# A minibinder around a target phenylalanine

A phenylalanine on a helix of the target lay among the side chains of the binder's third helix, making it the most distinctive residue of the site. The target was 2-amino-4-hydroxy-6-hydroxymethyldihydropteridine pyrophosphokinase from Prevotellaceae, and the binder was a 73-residue minibinder. Binding was never measured; every structure and outcome here was computed.

Target sequence: MHKIILSVGTNFNCEQNAKLVKEKLTEEINEIRFSENLLTEPIGEIKSNGKFLNFLVYGSTEKGVEQLVSILKQIETQCGNTKFLRDEGKIAMDIDLLKYDNQRFHESDWTRDYIVKLMKHFDK

Starting binder sequence: MKELERLLEELIESGKLNEEEKEIATGLLYVAIRYEDPELASDIMQRMAEKYKDIIKKNPALSAFRELVLKAR

Predicted structure:
């Protein structure tokens, strides 16, 4: 079993998509735990009208990094994330692998305010 | 809707769709089955169909799949 941390973000149909993604991730991730939800300002120029809803996911997996990332991309699509919506600035679902055992990914994200805030809840 | 997910997989593997067409077909299906608000789903699907109408019209397999998705919804 490999310990993992994911970040989840959405700015479109957020309440339904947060509910759906939690159901789908629970099917794939062992001992899953979710942080609180946090509303954040969008980064850069986004055509969407909304703030992001963000949270972190902790748990474990038997899968390797590449297989896990592939499954996460499938879940994004299954939540209705499409190029059409992204081109309008609408992010139905964005799931990033941040940590796999001792390996970190998306290193620049670890210093973002919402990541720092949410990580404090899981350090204890 | 599991039947349509299986048909999508078969269509993607068939070689009848290029990469853009695969994205369109996948998007249409998951918009149709994942957004509970029928007005939201219908609006997105109509705007997708208008944006990609020439691509959909020119590919009979993609056009047929879109019809199946609309009928199942």
């Amino acid at each position: 079993m490999h310990k993992i941390i994911l970040s989840v973000g959405t700015n479109f149909n957020c309440e339904q998509n947060a509910k759906l993604v939690k159901e789908k991730l629970t099917e794939e991730i062992n001992e899953i735990r979710f942080s609180e939800n946090l509303l954040t300002e969008p980064i850069g120029e986004i055509k969407s009208n909304g703030k992001f809803l963000n949270f972190l996911v902790y748990g474990s997996t038997e899968k390797g990094v590449e297989q896990l990332v592939s499954i996460l991309k499938q879940i994004e699509t299954q939540c209705g994330n499409t190029k059409f919506l992204r081109d309008e600035g609408k992010i139905a679902m964005d799931i990033d692998l941040l940590k796999y055992d001792n390996q970190r990914f998306h290193e620049s994200d670890w210093t973002r305010d919402y990541i720092v805030k949410l990580m404090k809840h899981f350090d204890k | 809707m599991k039947e349509l997910e299986r048909l999508l997989e078969e269509l993607i593997e068939s070689g009848k769709l290029n990469e853009e067409e695969k994205e369109i077909a996948t998007g249409l299906l998951y918009v149709a089955i994942r957004y509970e608000d029928p007005e939201l789903a219908s609006d997105i699907m109509q705007r997708m169909a208008e944006k990609y109408k020439d691509i959909i019209k020119k590919n009979p397999a993609l056009s047929a799949f879109r019809e199946l998705v609309l009928k199942a919804r």

That phenylalanine, target F84, touched I44, R47, M48, K51 and Y52 of the binder. In the binder's preceding loop, Y35 rested against target F12, N13 and G80, and E36 met target Q16. Binder helix 2 brought E23, Y30 and R34 to the target's T77–K83 stretch. Each trial edited the incumbent, the best binder up to that point.

## The helices facing target K83 and F84

In trial 1, the G27->L/M48->L variant's predicted grip on the target was far looser than the starting design's. Binder G27 had only grazed target T82, while M48 had lain against target F84. The variant could not be placed reliably, so its contacts were unknown. A branched leucine may have fitted poorly at either position, and the starting design remained the incumbent.

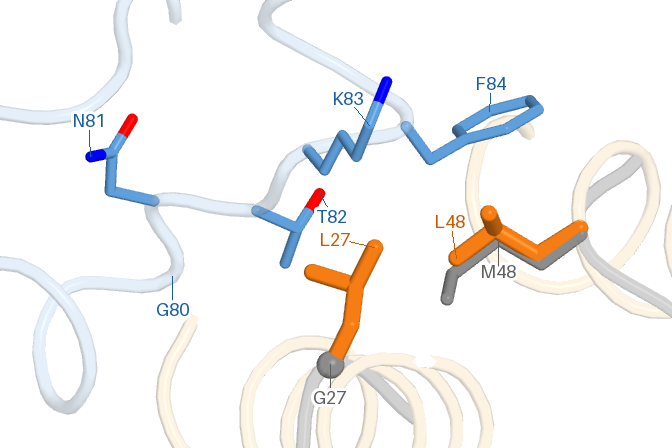
G27->L/M48->L is laid onto the earlier pose near target T82, K83 and F84, with old side chains gray, new ones orange and target residues blue. The close-ups each come from a single predicted structure, whose polar contacts are dashed; the text goes by what most predictions agree on, which may be fewer bonds.

With R47->K/M48->R in place in trial 2, the binder was predicted to underperform the incumbent by a wide margin. Both original residues had touched target F84, and R47 had formed a salt bridge with target E88. No dependable pose emerged. Replacing methionine with a charged group beside the ring plausibly carried a desolvation cost, although the two edits were not separated.

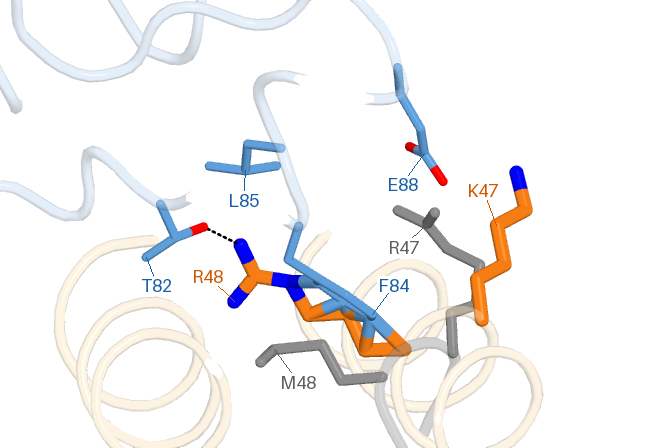
R47->K/M48->R is shown with target T82, F84, L85 and E88.

As a variant of the incumbent, L40->V/K51->E was a much weaker predicted binder in trial 3. Binder L40 had touched target F12, and K51 had lain along target F84 while pairing with target D87. The new arrangement was uncertain, but valine has less reach than leucine, and glutamate could have turned an attraction into a repulsion.

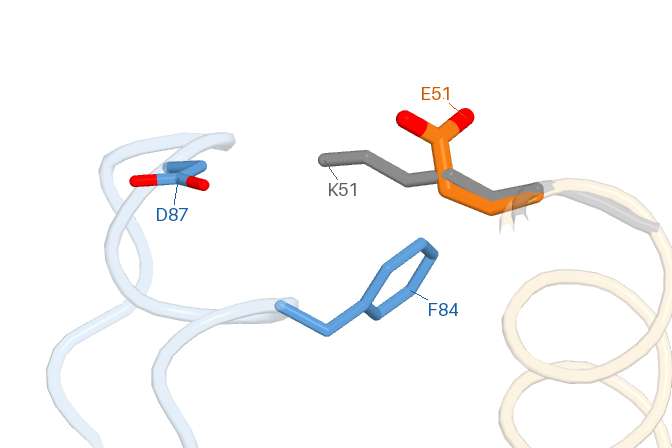
K51->E is laid onto the earlier pose beside target F84 and D87.

Trial 4 concerned E23->Y/L40->G, which greatly worsened predicted binding. Binder E23 had rested on target K83 and hydrogen-bonded to its backbone. Tyrosine may have been too bulky there, while glycine removed the side chain facing target F12 and could have loosened helix 3. Without a trustworthy pose, both explanations remained inferences.

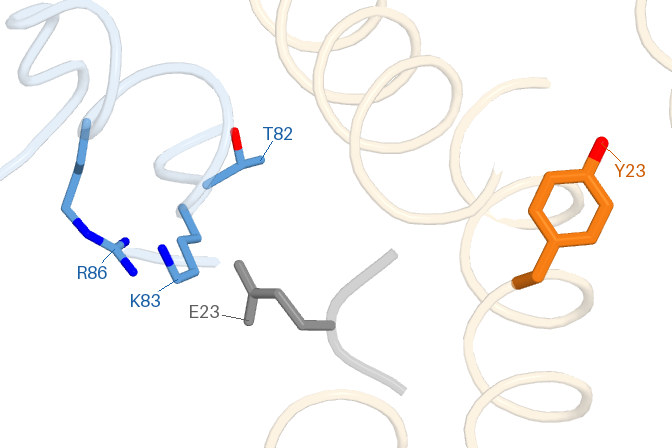
E23->Y is laid onto the earlier pose near target T82, K83 and R86.

## Helix 2 and the target backbone

In trial 5, the G27->E/Y30->L variant's predicted affinity increased greatly, and it became the incumbent. Where glycine had scarcely reached the target, E27 lay against target T82 and K83 and hydrogen-bonded to the backbone of K83 and F84. L30 kept the tyrosine's contact with target T77 and exchanged target Q78 for G80.

Elsewhere, binder E23 and R34 lost their hydrogen bonds to the target backbone, and R34 no longer sat near the like charge of target K24. Carboxylates suit the exposed backbone NH groups at the start of a helix, so E27 probably capped the target helix beginning near K83. This trial alone could not divide the credit between the edits.

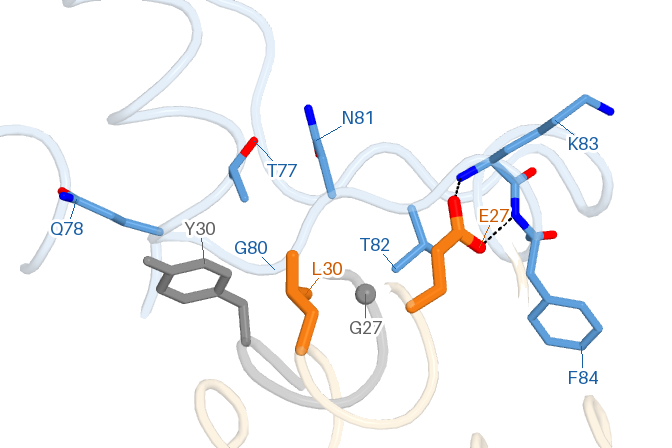
G27->E/Y30->L is shown with target T77, Q78, G80, T82, K83 and F84.

In trial 6, the L30->I/R34->A variant's modelled grip was tighter than before, and both edits were carried forward. I30 reached target T82 as well as T77 and G80. A34 gave up the arginine's packing against target Q78 and G80 but kept its backbone hydrogen bond to target Q16, and the backbone of binder E36 also bonded to that glutamine. The gain may have come from isoleucine's fit, from shedding a long flexible side chain, or from both.

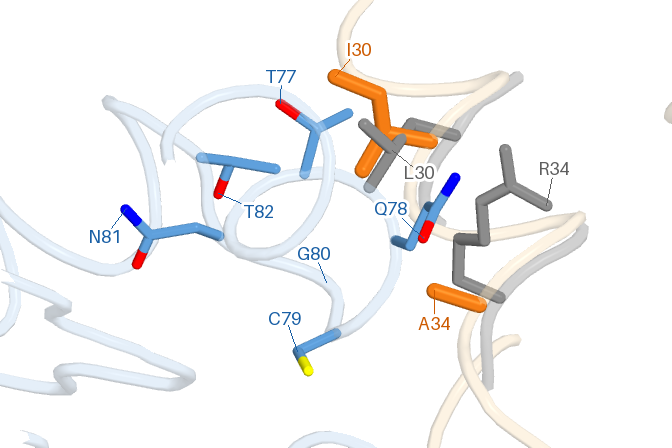
L30->I/R34->A is shown along target T77 through T82.

## The binder loop and its flanking helices

With Y35->F in place in trial 7, the binder roughly matched the incumbent in predicted binding, and the edit was not kept. F35 preserved the packing against target F12, N13 and G80, lost the hydrogen bond to the G80 backbone, and gained contact with target L85. The hydroxyl therefore seemed dispensable, perhaps because extra nonpolar contact made up for it.

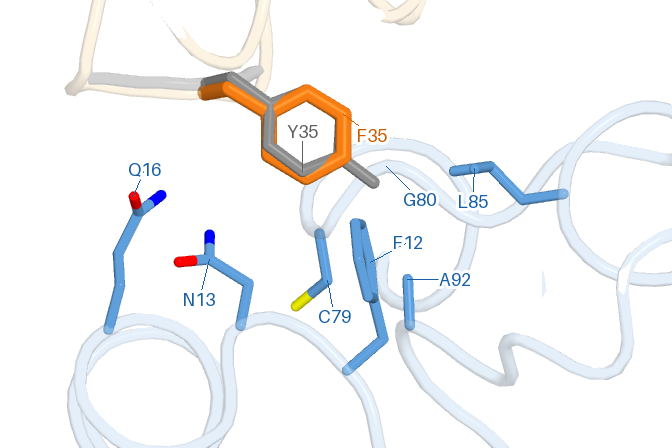
Y35->F is shown among target F12, N13, G80 and L85.

As a variant of the incumbent, Y35->Q/M48->V was computed to be a far weaker binder in trial 8. It had no reliable placement on the target. Glutamine offered no aromatic face to target F12, and valine, shorter than methionine and less suited to a helix, may have fallen short of target F84. Either change could have been responsible.

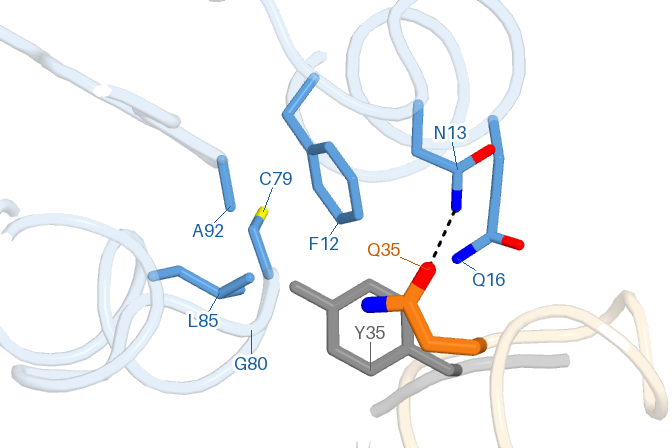
Y35->Q is shown with target F12, N13, Q16 and G80.

Trial 9 concerned Y35->F/E36->K, which left predicted binding about where it was and did not displace the incumbent. F35 made the same contacts as in trial 7. K36, like the glutamate before it, touched target Q16 and hydrogen-bonded to it through its own backbone. A main-chain bond needs no particular side-chain charge, which probably explained the tolerance.

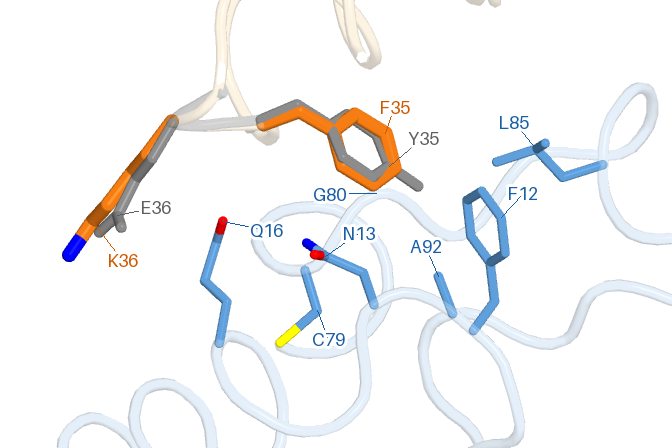
Y35->F/E36->K is shown with target F12, N13, Q16, G80 and L85.

In trial 10, the I30->L/Y35->H variant's computed affinity decreased sharply. L30 retained only target T77, and H35 merely brushed target C79 and G80, losing the tyrosine's packing and hydrogen bond. The backbone bonds from binder A34 and E36 to target Q16 also disappeared. Leucine had been accommodated in trial 5, so the smaller, more polar histidine was the likelier cause, though it was not tested alone.

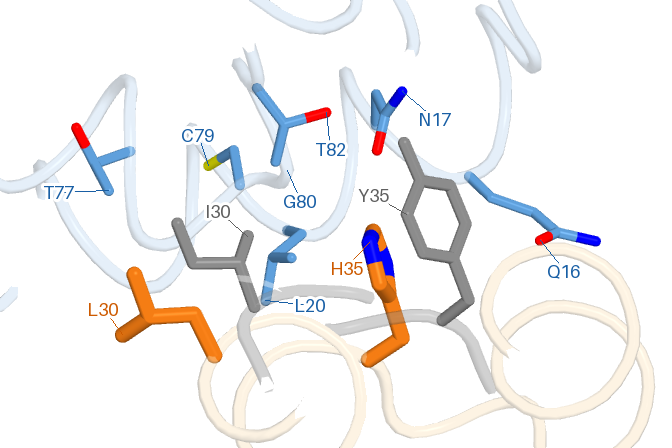
I30->L/Y35->H is shown with target Q16, T77, C79, G80 and T82.

In trial 11, the E27->M variant's predicted grip was far looser than before. Glutamate had hydrogen-bonded to the backbone of target K83 and F84; with methionine, no credible bound arrangement was found. Methionine has comparable reach but is a poor hydrogen-bond acceptor, so this single edit suggested that filling the space was not enough.

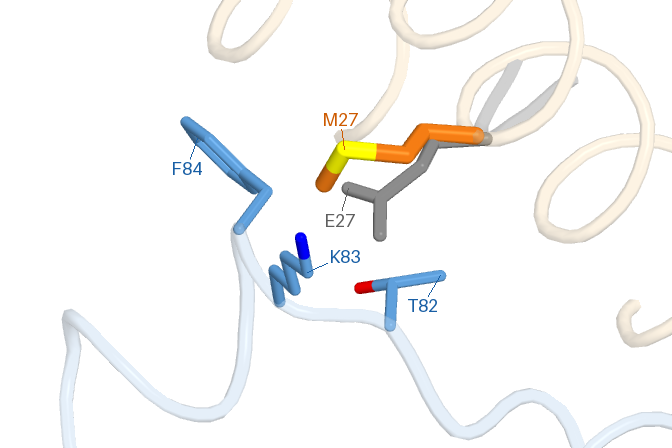
E27->M is laid onto the earlier pose beside target T82, K83 and F84.

With A34->R/Y35->S in place in trial 12, the binder fell far below the incumbent in predicted binding, and its pose was unresolved. Serine was too small to cover the surface that tyrosine had occupied on target F12, N13 and G80. Earlier incumbents had carried R34, which made loss of the ring the more plausible main cause.

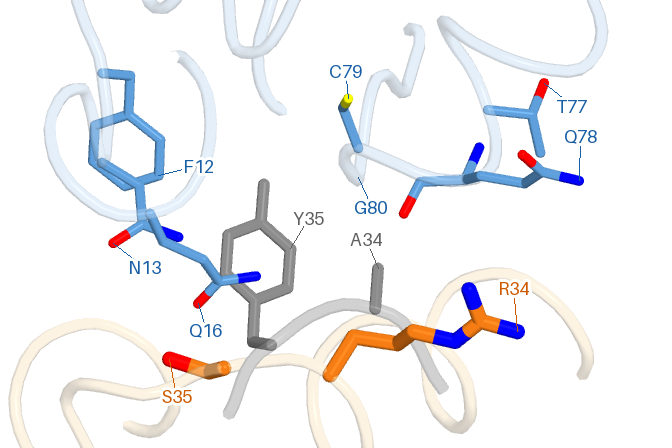
A34->R/Y35->S is laid onto the earlier pose near target F12, N13, Q16, Q78 and G80.

As a variant of the incumbent, Y35->L/E36->T was a weaker predicted binder in trial 13. L35 held on to target F12 but lost target N13 and G80. T36 kept the backbone bond to target Q16 and added a side-chain hydrogen bond to it, while binder L40 gained contact with target F12. These additions apparently did not make up for the broad, flat ring.

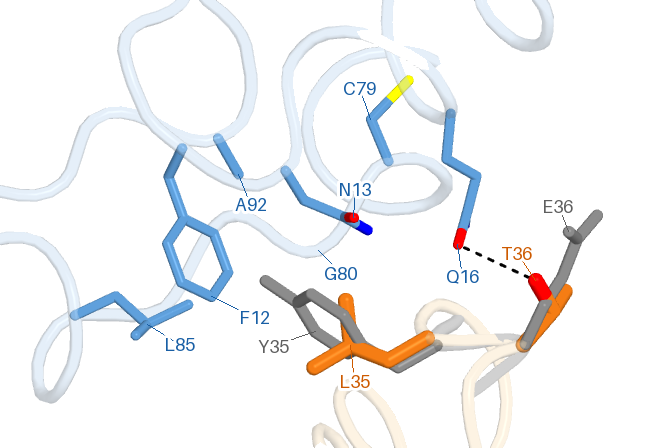
Y35->L/E36->T is shown with target F12, N13, Q16 and G80.

## The charged rim and the two helical faces

Trial 14 concerned R47->E, which improved predicted binding and gave a new incumbent. E47 still lay against target F84 and removed a positive charge from the vicinity of target K90. However, the salt bridge with target E88 became a like-charge pairing, and binder K51 lost its bridge to target D87. Relief of repulsion may have helped, but the contacts did not readily explain the gain.

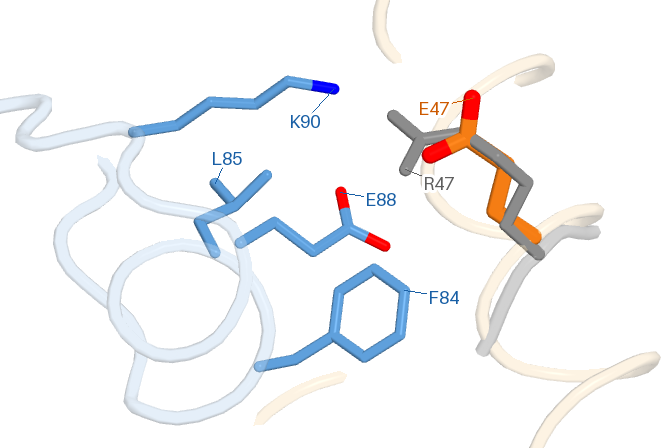
R47->E is shown with target F84, L85, E88 and K90.

In trial 15, the I30->K/L40->P variant's expected affinity decreased steeply, with no pose firm enough to interpret. Binder I30 had fitted against target T77, G80 and T82, and L40 by then touched target N13. Lysine would have brought charge into a packed patch, while proline, lacking a backbone NH, may have distorted helix 3.

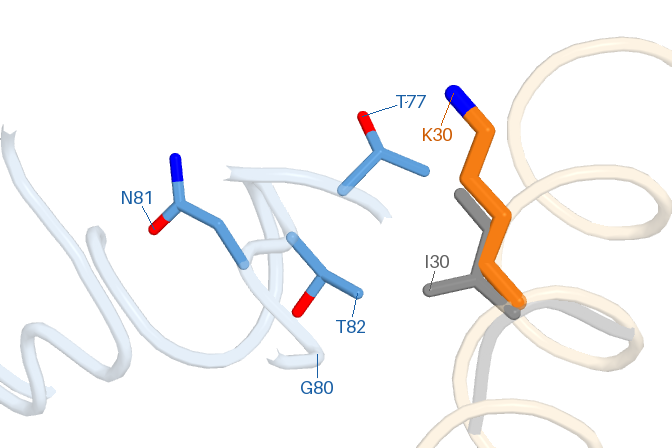
I30->K is laid onto the earlier pose near target T77, G80, N81 and T82.

In trial 16, the E27->Q variant's modelled grip was looser than the incumbent's. Q27 kept the contact with target T82 and the hydrogen bonds to the backbone of K83 and F84, but no longer packed against K83. The neutral amide probably made a weaker partner than a carboxylate for the partially positive end of the target helix.

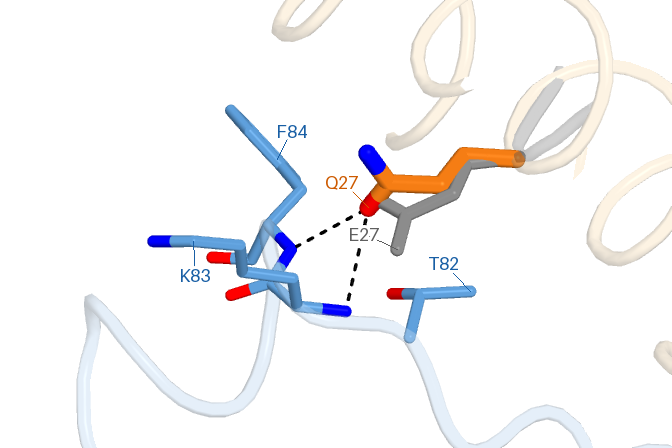
E27->Q is shown beside target T82, K83 and F84.

With E27->D/Y35->F in place in trial 17, the binder was predicted to underperform the incumbent severely. F35 again traded its hydrogen bond for contact with target L85, a change that had been neutral alone, so suspicion fell on D27. Aspartate kept the bonds to the target backbone but lost packing against target K83. Glutamine had done the same at less cost, so the contacts left the size of the drop unexplained; the shorter side chain may have strained the fit.

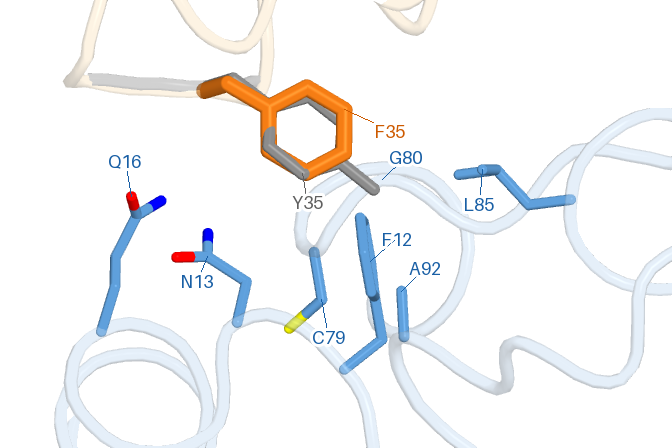
Y35->F is shown with target F12, N13, G80 and L85.

As a variant of the incumbent, A34->R/M48->E was a far weaker predicted binder in trial 18 and could not be positioned with confidence. Binder A34 had met target Q16 through its backbone, and M48 had rested on target F84. Burying a carboxylate against that ring was probably costly, although restoring arginine may have contributed.

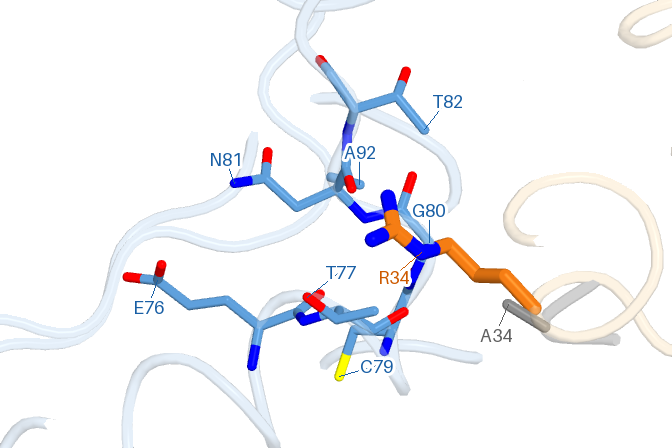
A34->R is laid onto the earlier pose near target T77, C79, G80 and T82.

## The whole interface

The best design was the incumbent from trial 14, whose predicted binding was far better than the starting design's. It differed from the start by G27->E/Y30->I/R34->A/R47->E.

Final binder sequence: MKELERLLEELIESGKLNEEEKEIATELLIVAIAYEDPELASDIMQEMAEKYKDIIKKNPALSAFRELVLKAR

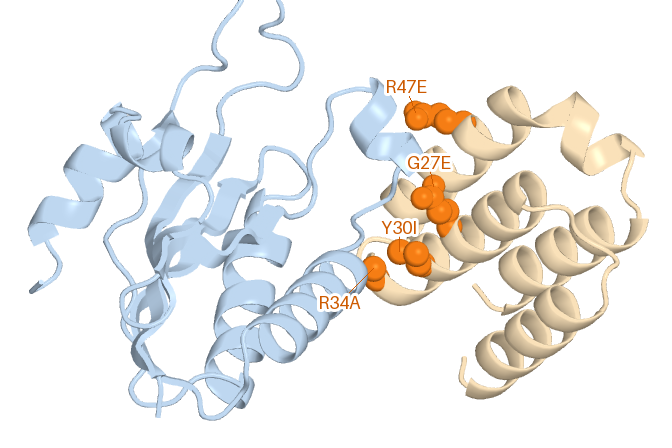
The final complex is shown with the target pale blue, the binder pale orange and the side chains that differ from the start as orange spheres.

The predictions favored glutamate at binder position 27, accepting hydrogen bonds from the backbone of target K83 and F84; variants with glutamine, aspartate or methionine all fell behind. They also favored tyrosine or phenylalanine at position 35, against target F12, N13 and G80, over variants with smaller or more polar side chains. Isoleucine at 30 and alanine at 34 were preferred as a pair, while position 36, bonded through its backbone, accepted either charge.

Around target F84, the favored design kept binder I44, M48, K51 and Y52, although I44 and Y52 were never varied. Every variant that replaced binder M48, L40 or K51 fared far worse, but each carried a second edit, so the case for preserving them was indirect. Glutamate was preferred to arginine at 47 despite the lost salt bridges. Overall, the predictions favored a carboxylate at the target's helix end and nonpolar cover for its phenylalanines, and argued against charge at binder positions 30 and 48 or helix-breaking residues at 40.